Fitting a minibinder to a Campylobacter chemotaxis protein

How does a small protein hold on to a surface that is part oily and part charged? Our target, a chemotaxis protein from Campylobacter, presents a largely helical site where leucines, isoleucines and aromatic rings lie close to acidic side chains. A partner has to match that shape and compensate for any water it strips from polar groups.

Here is the target sequence: MVRMFNDSAFIASARVQISEQINQCLNDLGGLNSVVKSANIAKLDDNGLALINEVKNGISQISSLLQNANTMLSNIEHFLISDEFPTSQEMQESIKNSGADAKALDELDEYKQLSQNTKLKFAFIACNYELISRMLDSASELSAVLLKATNKIS

And here is our starting binder, 63 residues long: SAEELLRRLLTVAGKLFERLLERYRKTGSPASIQRVYTFYYFLVLFAVFAARQLEKEEKEKKQ

Modelled complex:
Amino acid sequence: MVRMFNDSAFIASARVQISEQINQCLNDLGGLNSVVKSANIAKLDDNGLALINEVKNGISQISSLLQNANTMLSNIEHFLISDEFPTSQEMQESIKNSGADAKALDELDEYKQLSQNTKLKFAFIACNYELISRMLDSASELSAVLLKATNKIS
Amino acid sequence: SAEELLRRLLTVAGKLFERLLERYRKTGSPASIQRVYTFYYFLVLFAVFAARQLEKEEKEKKQ
């Protein structure tokens, strides 16, 4: 594994897997946009109009989640490649804001034996990637709910 | 040493991966499981880069 490792190629392969997940969500957005575009608002009752507005808001939310996840992913890749991590204070704040539970790391003897700087960098990567995963999950769940709901009006 | 750091970080990454995978097998979708594997790849990348950085620093110290 290590002997055949090519840092750029390995990172690009991992990025492809997440990009495929993002592309699936973008396809779902296409379906939601088509429902909005094809809806005859003059013929909808109040419930149908409310649903169309909910779908429009959902499209905005999904787009924001995907863009933010993609930006965070690009930032992590840069930090790994360049070793240009944020300051210790910035990393600590990011870990706190991620909402991830760092207690699992503190339970691992192998983690506890690492230097404080190494522990901080590891926790920063792990917590931020967990946030990215939650953002992608939220985008996918909202897409599925909205697509299912729109089957009633199309 | 860089080799020992790499071994320790890979062990942490592996243990965290197993905990997350077990969690998502009970309650997660296939997409969530796939993201746990991608998460593991990023932790492995960190381990490799951290070990390389330590090796570089140790070499510079001895000069």

Every structure and outcome here is computed, and nothing is measured. The binder meets the target with two helices. We build each variant on the best design so far, the current lead, and compare the two.

We begin with T38Y and L45Y together, on the binder's second helix. Thr38 rests against the target's Ile18 and Tyr129, and Leu45 against its Phe5 and Ile11. Here the pair lowers predicted binding. The variant cannot be placed reliably on the target. Added bulk may be the trouble, but we cannot assign it to either replacement.

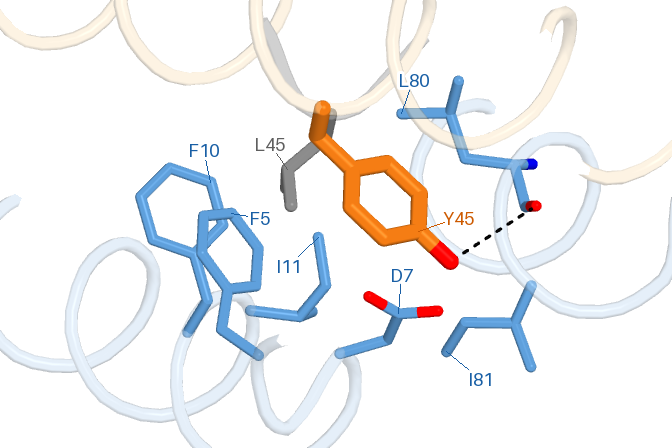
L45Y is shown with the old side chain gray, the new one orange, and target residues including Phe5, Ile11 and Leu80 blue. Throughout, dashed lines are the polar contacts of just the one model drawn; the description keeps to bonds found in a majority of the models.

Next comes V48Y, where the binder's valine touches Phe5 in a target loop. Set against the current lead, this variant comes out ahead in predicted affinity. The tyrosine keeps Phe5 and also reaches target Phe10, so the larger ring probably covers more of this aromatic patch. Elsewhere, binder Phe42 gains target Ile76, and binder Phe46 gains target Thr118. We carry V48Y forward.

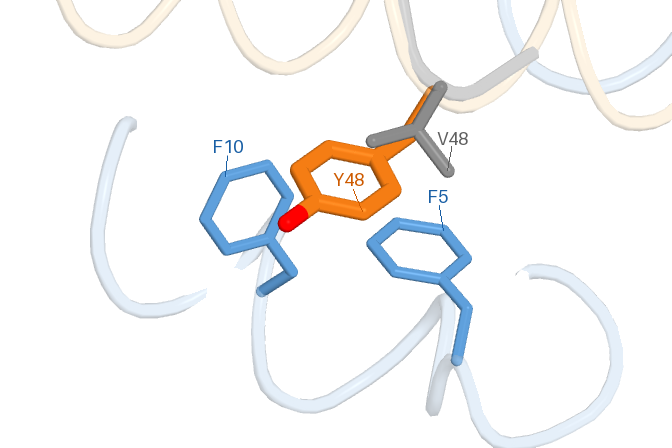
V48Y is shown beside target Phe5 and Phe10.

Now we combine F39I and V44K on the second helix. Binder Phe39 lies against the target's Ala126 and Tyr129, while binder Val44 touches its Phe10. Modelled binding is down relative to the current lead, and no dependable bound arrangement emerges. Either a branched isoleucine within the helix or a charge beside the target's ring could be responsible.

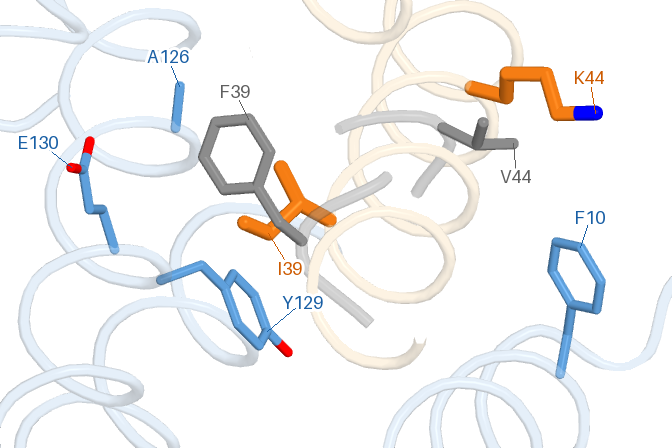
F39I and V44K appear with target Phe10, Ala126, Tyr129 and Glu130.

With R35M we move toward the start of that helix. The binder's arginine contacts target Gln21 and Ser133, forms a salt bridge with Asp137, and hydrogen bonds through its backbone to Tyr129. The variant loses a great deal of predicted affinity, and its position on the target becomes uncertain. Methionine is long but neutral, so the missing salt bridge is a plausible cause.

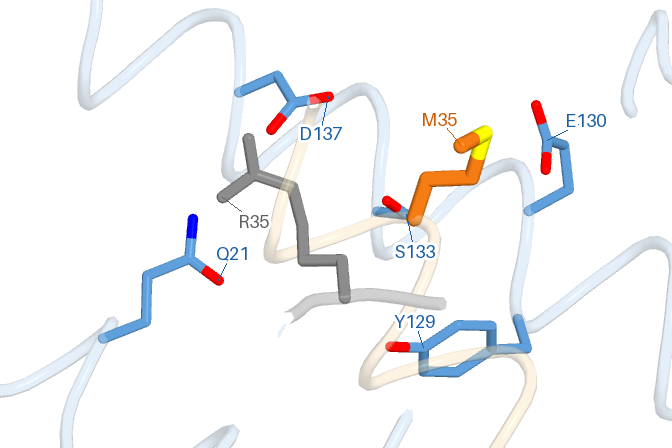
R35M is laid onto the earlier design's pose, near target Gln21, Ser133 and Asp137.

We return to L45Y, this time alone. In the current lead, binder Leu45 touches the target's Phe10, Ile11, Ala14 and Leu80. Binding is expected to rise. The tyrosine spans target Phe5, Asn6, Ile11, Leu80 and Ile81, which suggests that it fills this space more fully, and binder Arg23 gains a salt bridge to target Glu130. We keep L45Y. Suspicion for the earlier loss now falls on T38Y, although V48Y has since changed the background.

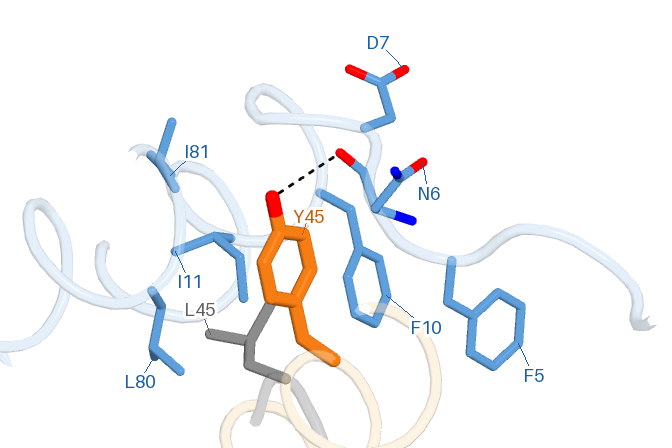
L45Y is shown among target Phe5, Asn6, Ile11, Leu80 and Ile81.

Consider R35Y. The binder's arginine now lies along target Ile18, Tyr129 and Leu136, hydrogen bonds to Gln21 and Ser133, and still pairs with Asp137. Swapped into the current lead, the tyrosine severely impairs predicted binding. We have no trustworthy complex to inspect, but a rigid, neutral ring seems unlikely to reproduce that polar network.

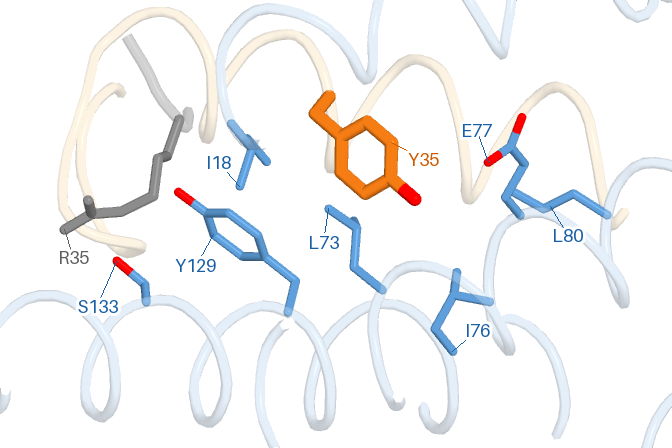
R35Y is overlaid on the earlier design's pose, with target Ile18, Leu73, Tyr129 and Ser133.

At the far end of the second helix, E55D shortens a binder glutamate that touches target Met1. Here the replacement lowers computed binding. Aspartate finds no consistent partner, and binder Leu16 loses touch with target Leu105 and Phe122. The charge is unchanged, so the cost may come from shorter reach or from aspartate's poorer fit to a helix.

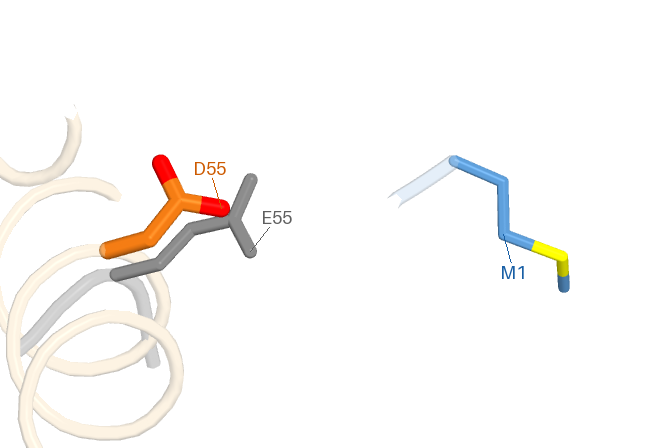
E55D is shown with target Met1.

On the binder's first helix, R19K replaces an arginine that forms a salt bridge with target Glu107 and a hydrogen bond to the backbone of Ala104. Its predicted affinity comes out behind the current lead. Lysine only grazes target Glu107 and Leu108. Apparently positive charge alone is not enough, and arginine's longer reach and broad, hydrogen-bonding tip matter.

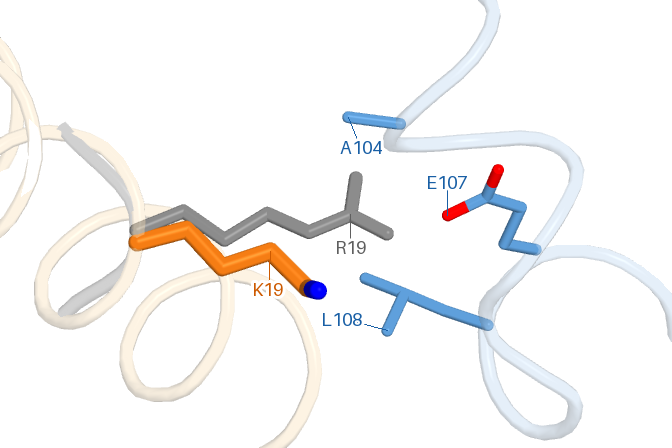
R19K appears beside target Ala104, Glu107 and Leu108.

L43Y changes a second-helix leucine that sits against the target's Phe122 and Ile125. Modelled binding is sharply down. The tyrosine keeps Phe122 but trades Ile125 for target Ala126, and contacts shift elsewhere along the helix. This spot may have too little room for a larger ring with a polar tip.

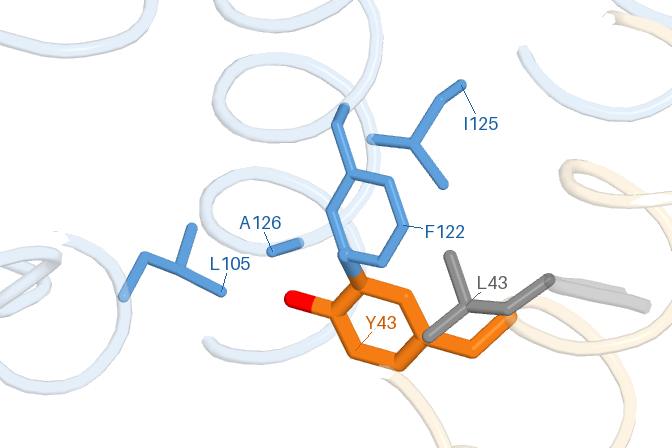
L43Y is shown with target Leu105, Phe122, Ile125 and Ala126.

Near the start of the first helix, R8F replaces a binder arginine that hydrogen bonds to target Gln113. The variant loses much of its predicted affinity, and no convincing placement is found. Phenylalanine cannot make that bond, and it may leave an oily ring in polar surroundings.

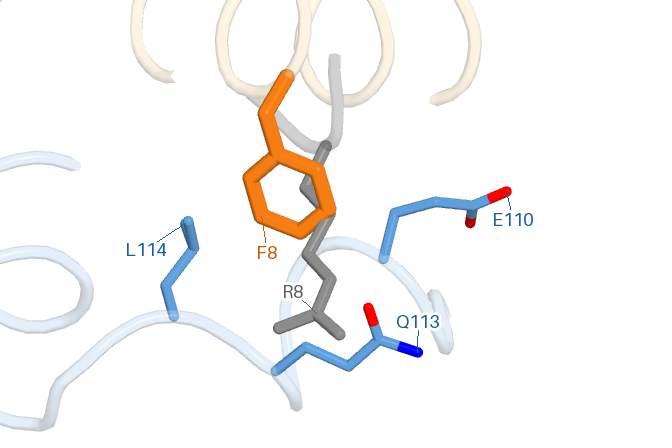
R8F appears near target Glu110, Gln113 and Leu114.

F49R makes the opposite exchange on the second helix, where the binder's phenylalanine rests against Asp83 in a target loop. For this variant, we expect binding to rise. The arginine hydrogen bonds to the backbone of target Leu80 and Ile81. Carbonyl groups near the end of a helix often lack partners, so a positively charged donor probably suits them better than a ring does. F49R joins the current lead.

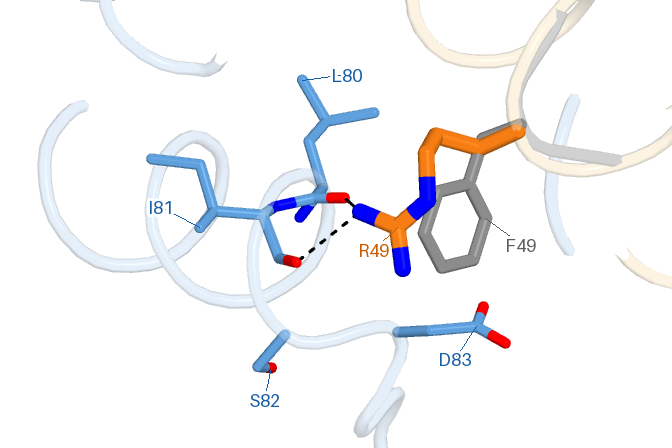
F49R is shown with target Leu80, Ile81, Ser82 and Asp83.

One helical turn back, F46M replaces a binder ring nestled among the target's Leu80, Phe85, Thr118, Lys121, Phe122 and Ile125. In the current lead, this swap impairs predicted binding. Methionine retains all of those neighbors except Thr118, but a flexible chain probably fills the pocket less snugly than a flat ring.

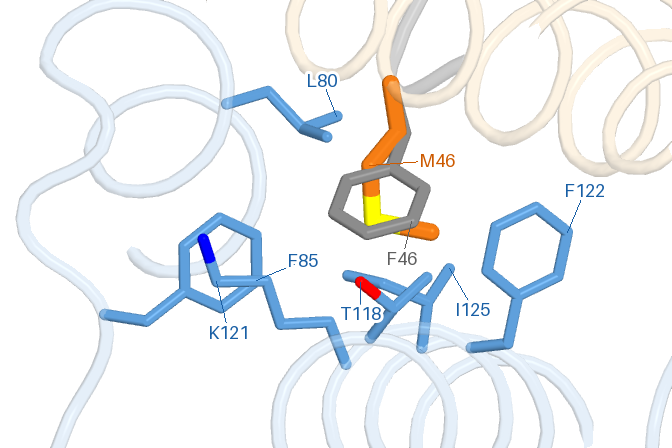
F46M is shown among target Leu80, Phe85, Thr118, Lys121, Phe122 and Ile125.

F46V puts valine in place of that same ring, in the same pocket. Here the replacement greatly lowers predicted binding. Valine reaches only target Phe122 and Ile125, and a new salt bridge from binder Arg49 to target Asp83 does not make up the difference. Together with methionine, this suggests that the cost grows as the pocket empties.

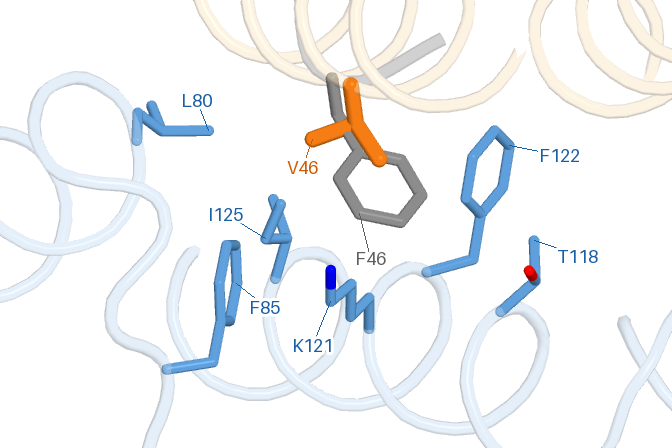
F46V appears with target residues including Leu80, Phe85, Phe122 and Ile125.

Y41F removes the hydroxyl from a second-helix tyrosine lying on the target's Phe10 and Ala14. Its computed affinity comes out about even with the current lead. Phenylalanine keeps both contacts, so the ring appears to do the work. With no clear gain, the binder retains Tyr41.

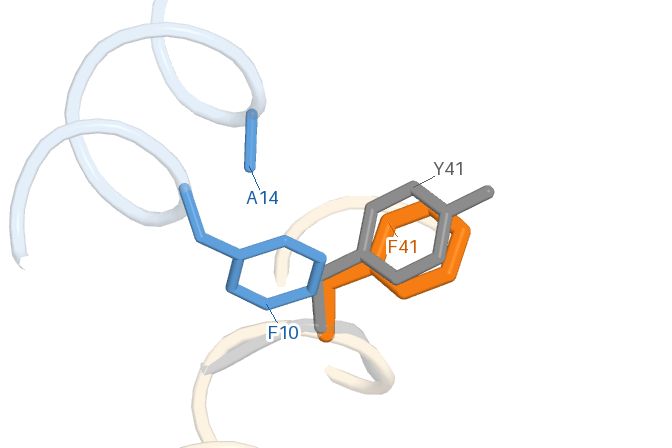
Y41F is shown beside target Phe10 and Ala14.

R35L revisits the binder arginine that links target Gln21, Ser133 and Asp137. Predicted binding is far below that of the current lead. Leucine touches target Ile18, Tyr129, Ile132 and Ser133, but the hydrogen bonds and salt bridge are gone. As with methionine and tyrosine, a neutral side chain seems unable to stand in for the charged network.

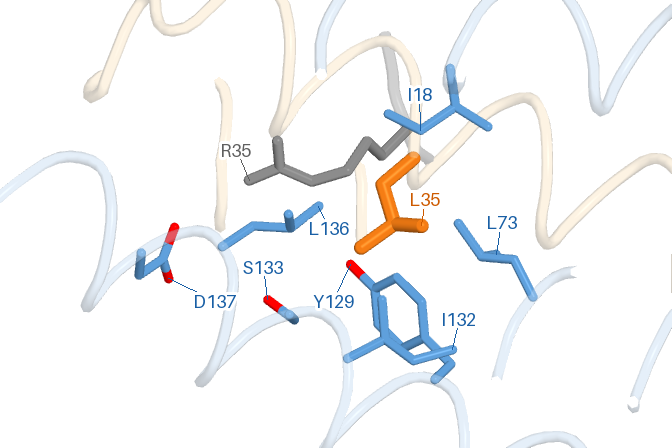
R35L appears among target Ile18, Tyr129, Ile132, Ser133 and Asp137.

Back on the first helix, L9Q replaces a binder leucine that meets the target's Leu114, Thr118 and Phe122. The variant suffers a large loss of predicted affinity. Glutamine keeps only Phe122, and its amide is probably a poor match for this mostly nonpolar patch.

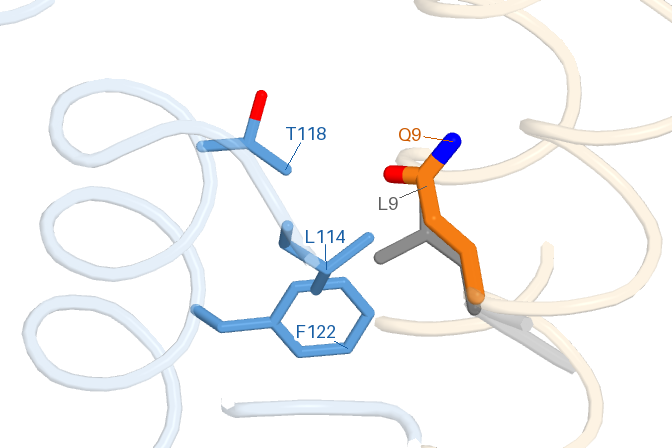
L9Q is shown with target Leu114, Thr118 and Phe122.

A turn further along, A13L enlarges a binder alanine that just brushes target Phe122. Binding is expected to fall. Leucine does make fuller contact with that ring, so the contacts do not explain the loss.

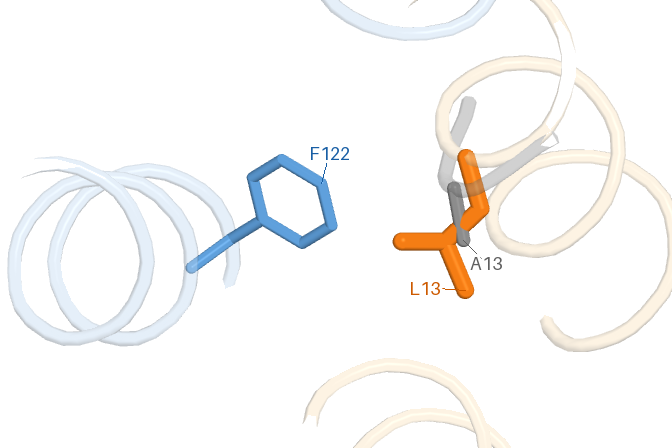
A13L appears beside target Phe122.

Now we pair T38D with F39L on the second helix. Binder Thr38 touches target Ala14 and Ile18 and hydrogen bonds to the backbone of Ala14, while binder Phe39 covers target Ile125, Ala126 and Tyr129. Swapped into the current lead, the pair boosts predicted binding. The aspartate contacts target Ala14, Arg15, Gln17 and Tyr129 and hydrogen bonds to the backbone of Gln17 and Ile18. The leucine keeps only target Tyr129, which binder Phe42 now also reaches. The new polar contacts may help, as may the rearrangement around that tyrosine, but we cannot credit either replacement alone. We keep both.

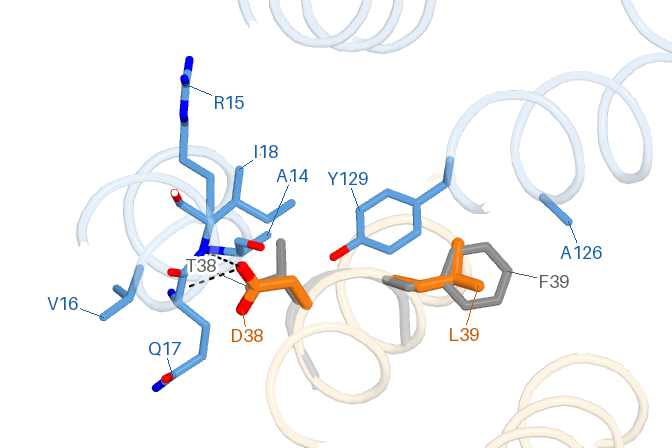
T38D and F39L are shown with target Ala14, Arg15, Gln17, Ile18 and Tyr129.

The best design of the series therefore carries T38D, F39L, L45Y, V48Y and F49R, and its predicted binding is far better than that of the start.

Here is its sequence: SAEELLRRLLTVAGKLFERLLERYRKTGSPASIQRVYDLYYFLVYFAYRAARQLEKEEKEKKQ

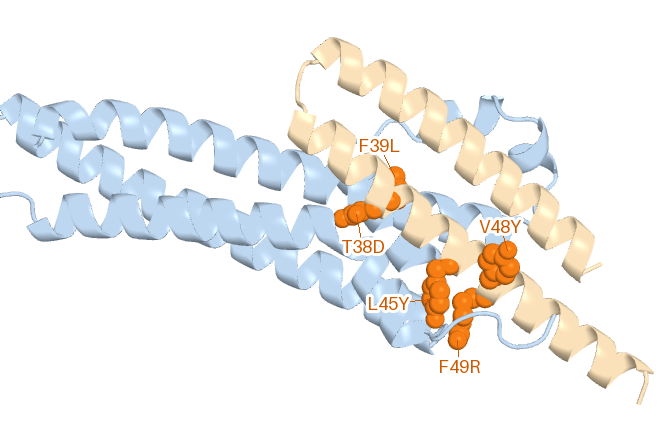
The whole final complex is shown with the target pale blue, the binder pale orange, and the side chains that differ from the start as orange spheres.

So what does this target want? The predictions favor a closely fitted nonpolar center. On the binder, that means leucines at positions 9 and 43 and a full aromatic ring at 46, all gathered around target Phe122. They favor tyrosines at binder positions 45 and 48, near target Phe5, while position 41 accepts either tyrosine or phenylalanine.

Around that center, the predictions favor arginines with specific partners. Binder Arg35 pairs with target Asp137 and tolerates none of the replacements tried. Binder Arg8 reaches target Gln113, binder Arg19 pairs with target Glu107, and in the final complex binder Arg49 engages the target's Asp7 and the backbone of its Ile81. The binder's Asp38 and Leu39 are favored as a pair.

What the predictions tell us to avoid is removing those arginines, even for lysine at binder position 19, shrinking the ring at 46, making position 9 polar, adding bulk at 13 or 43, or shortening the glutamate at 55.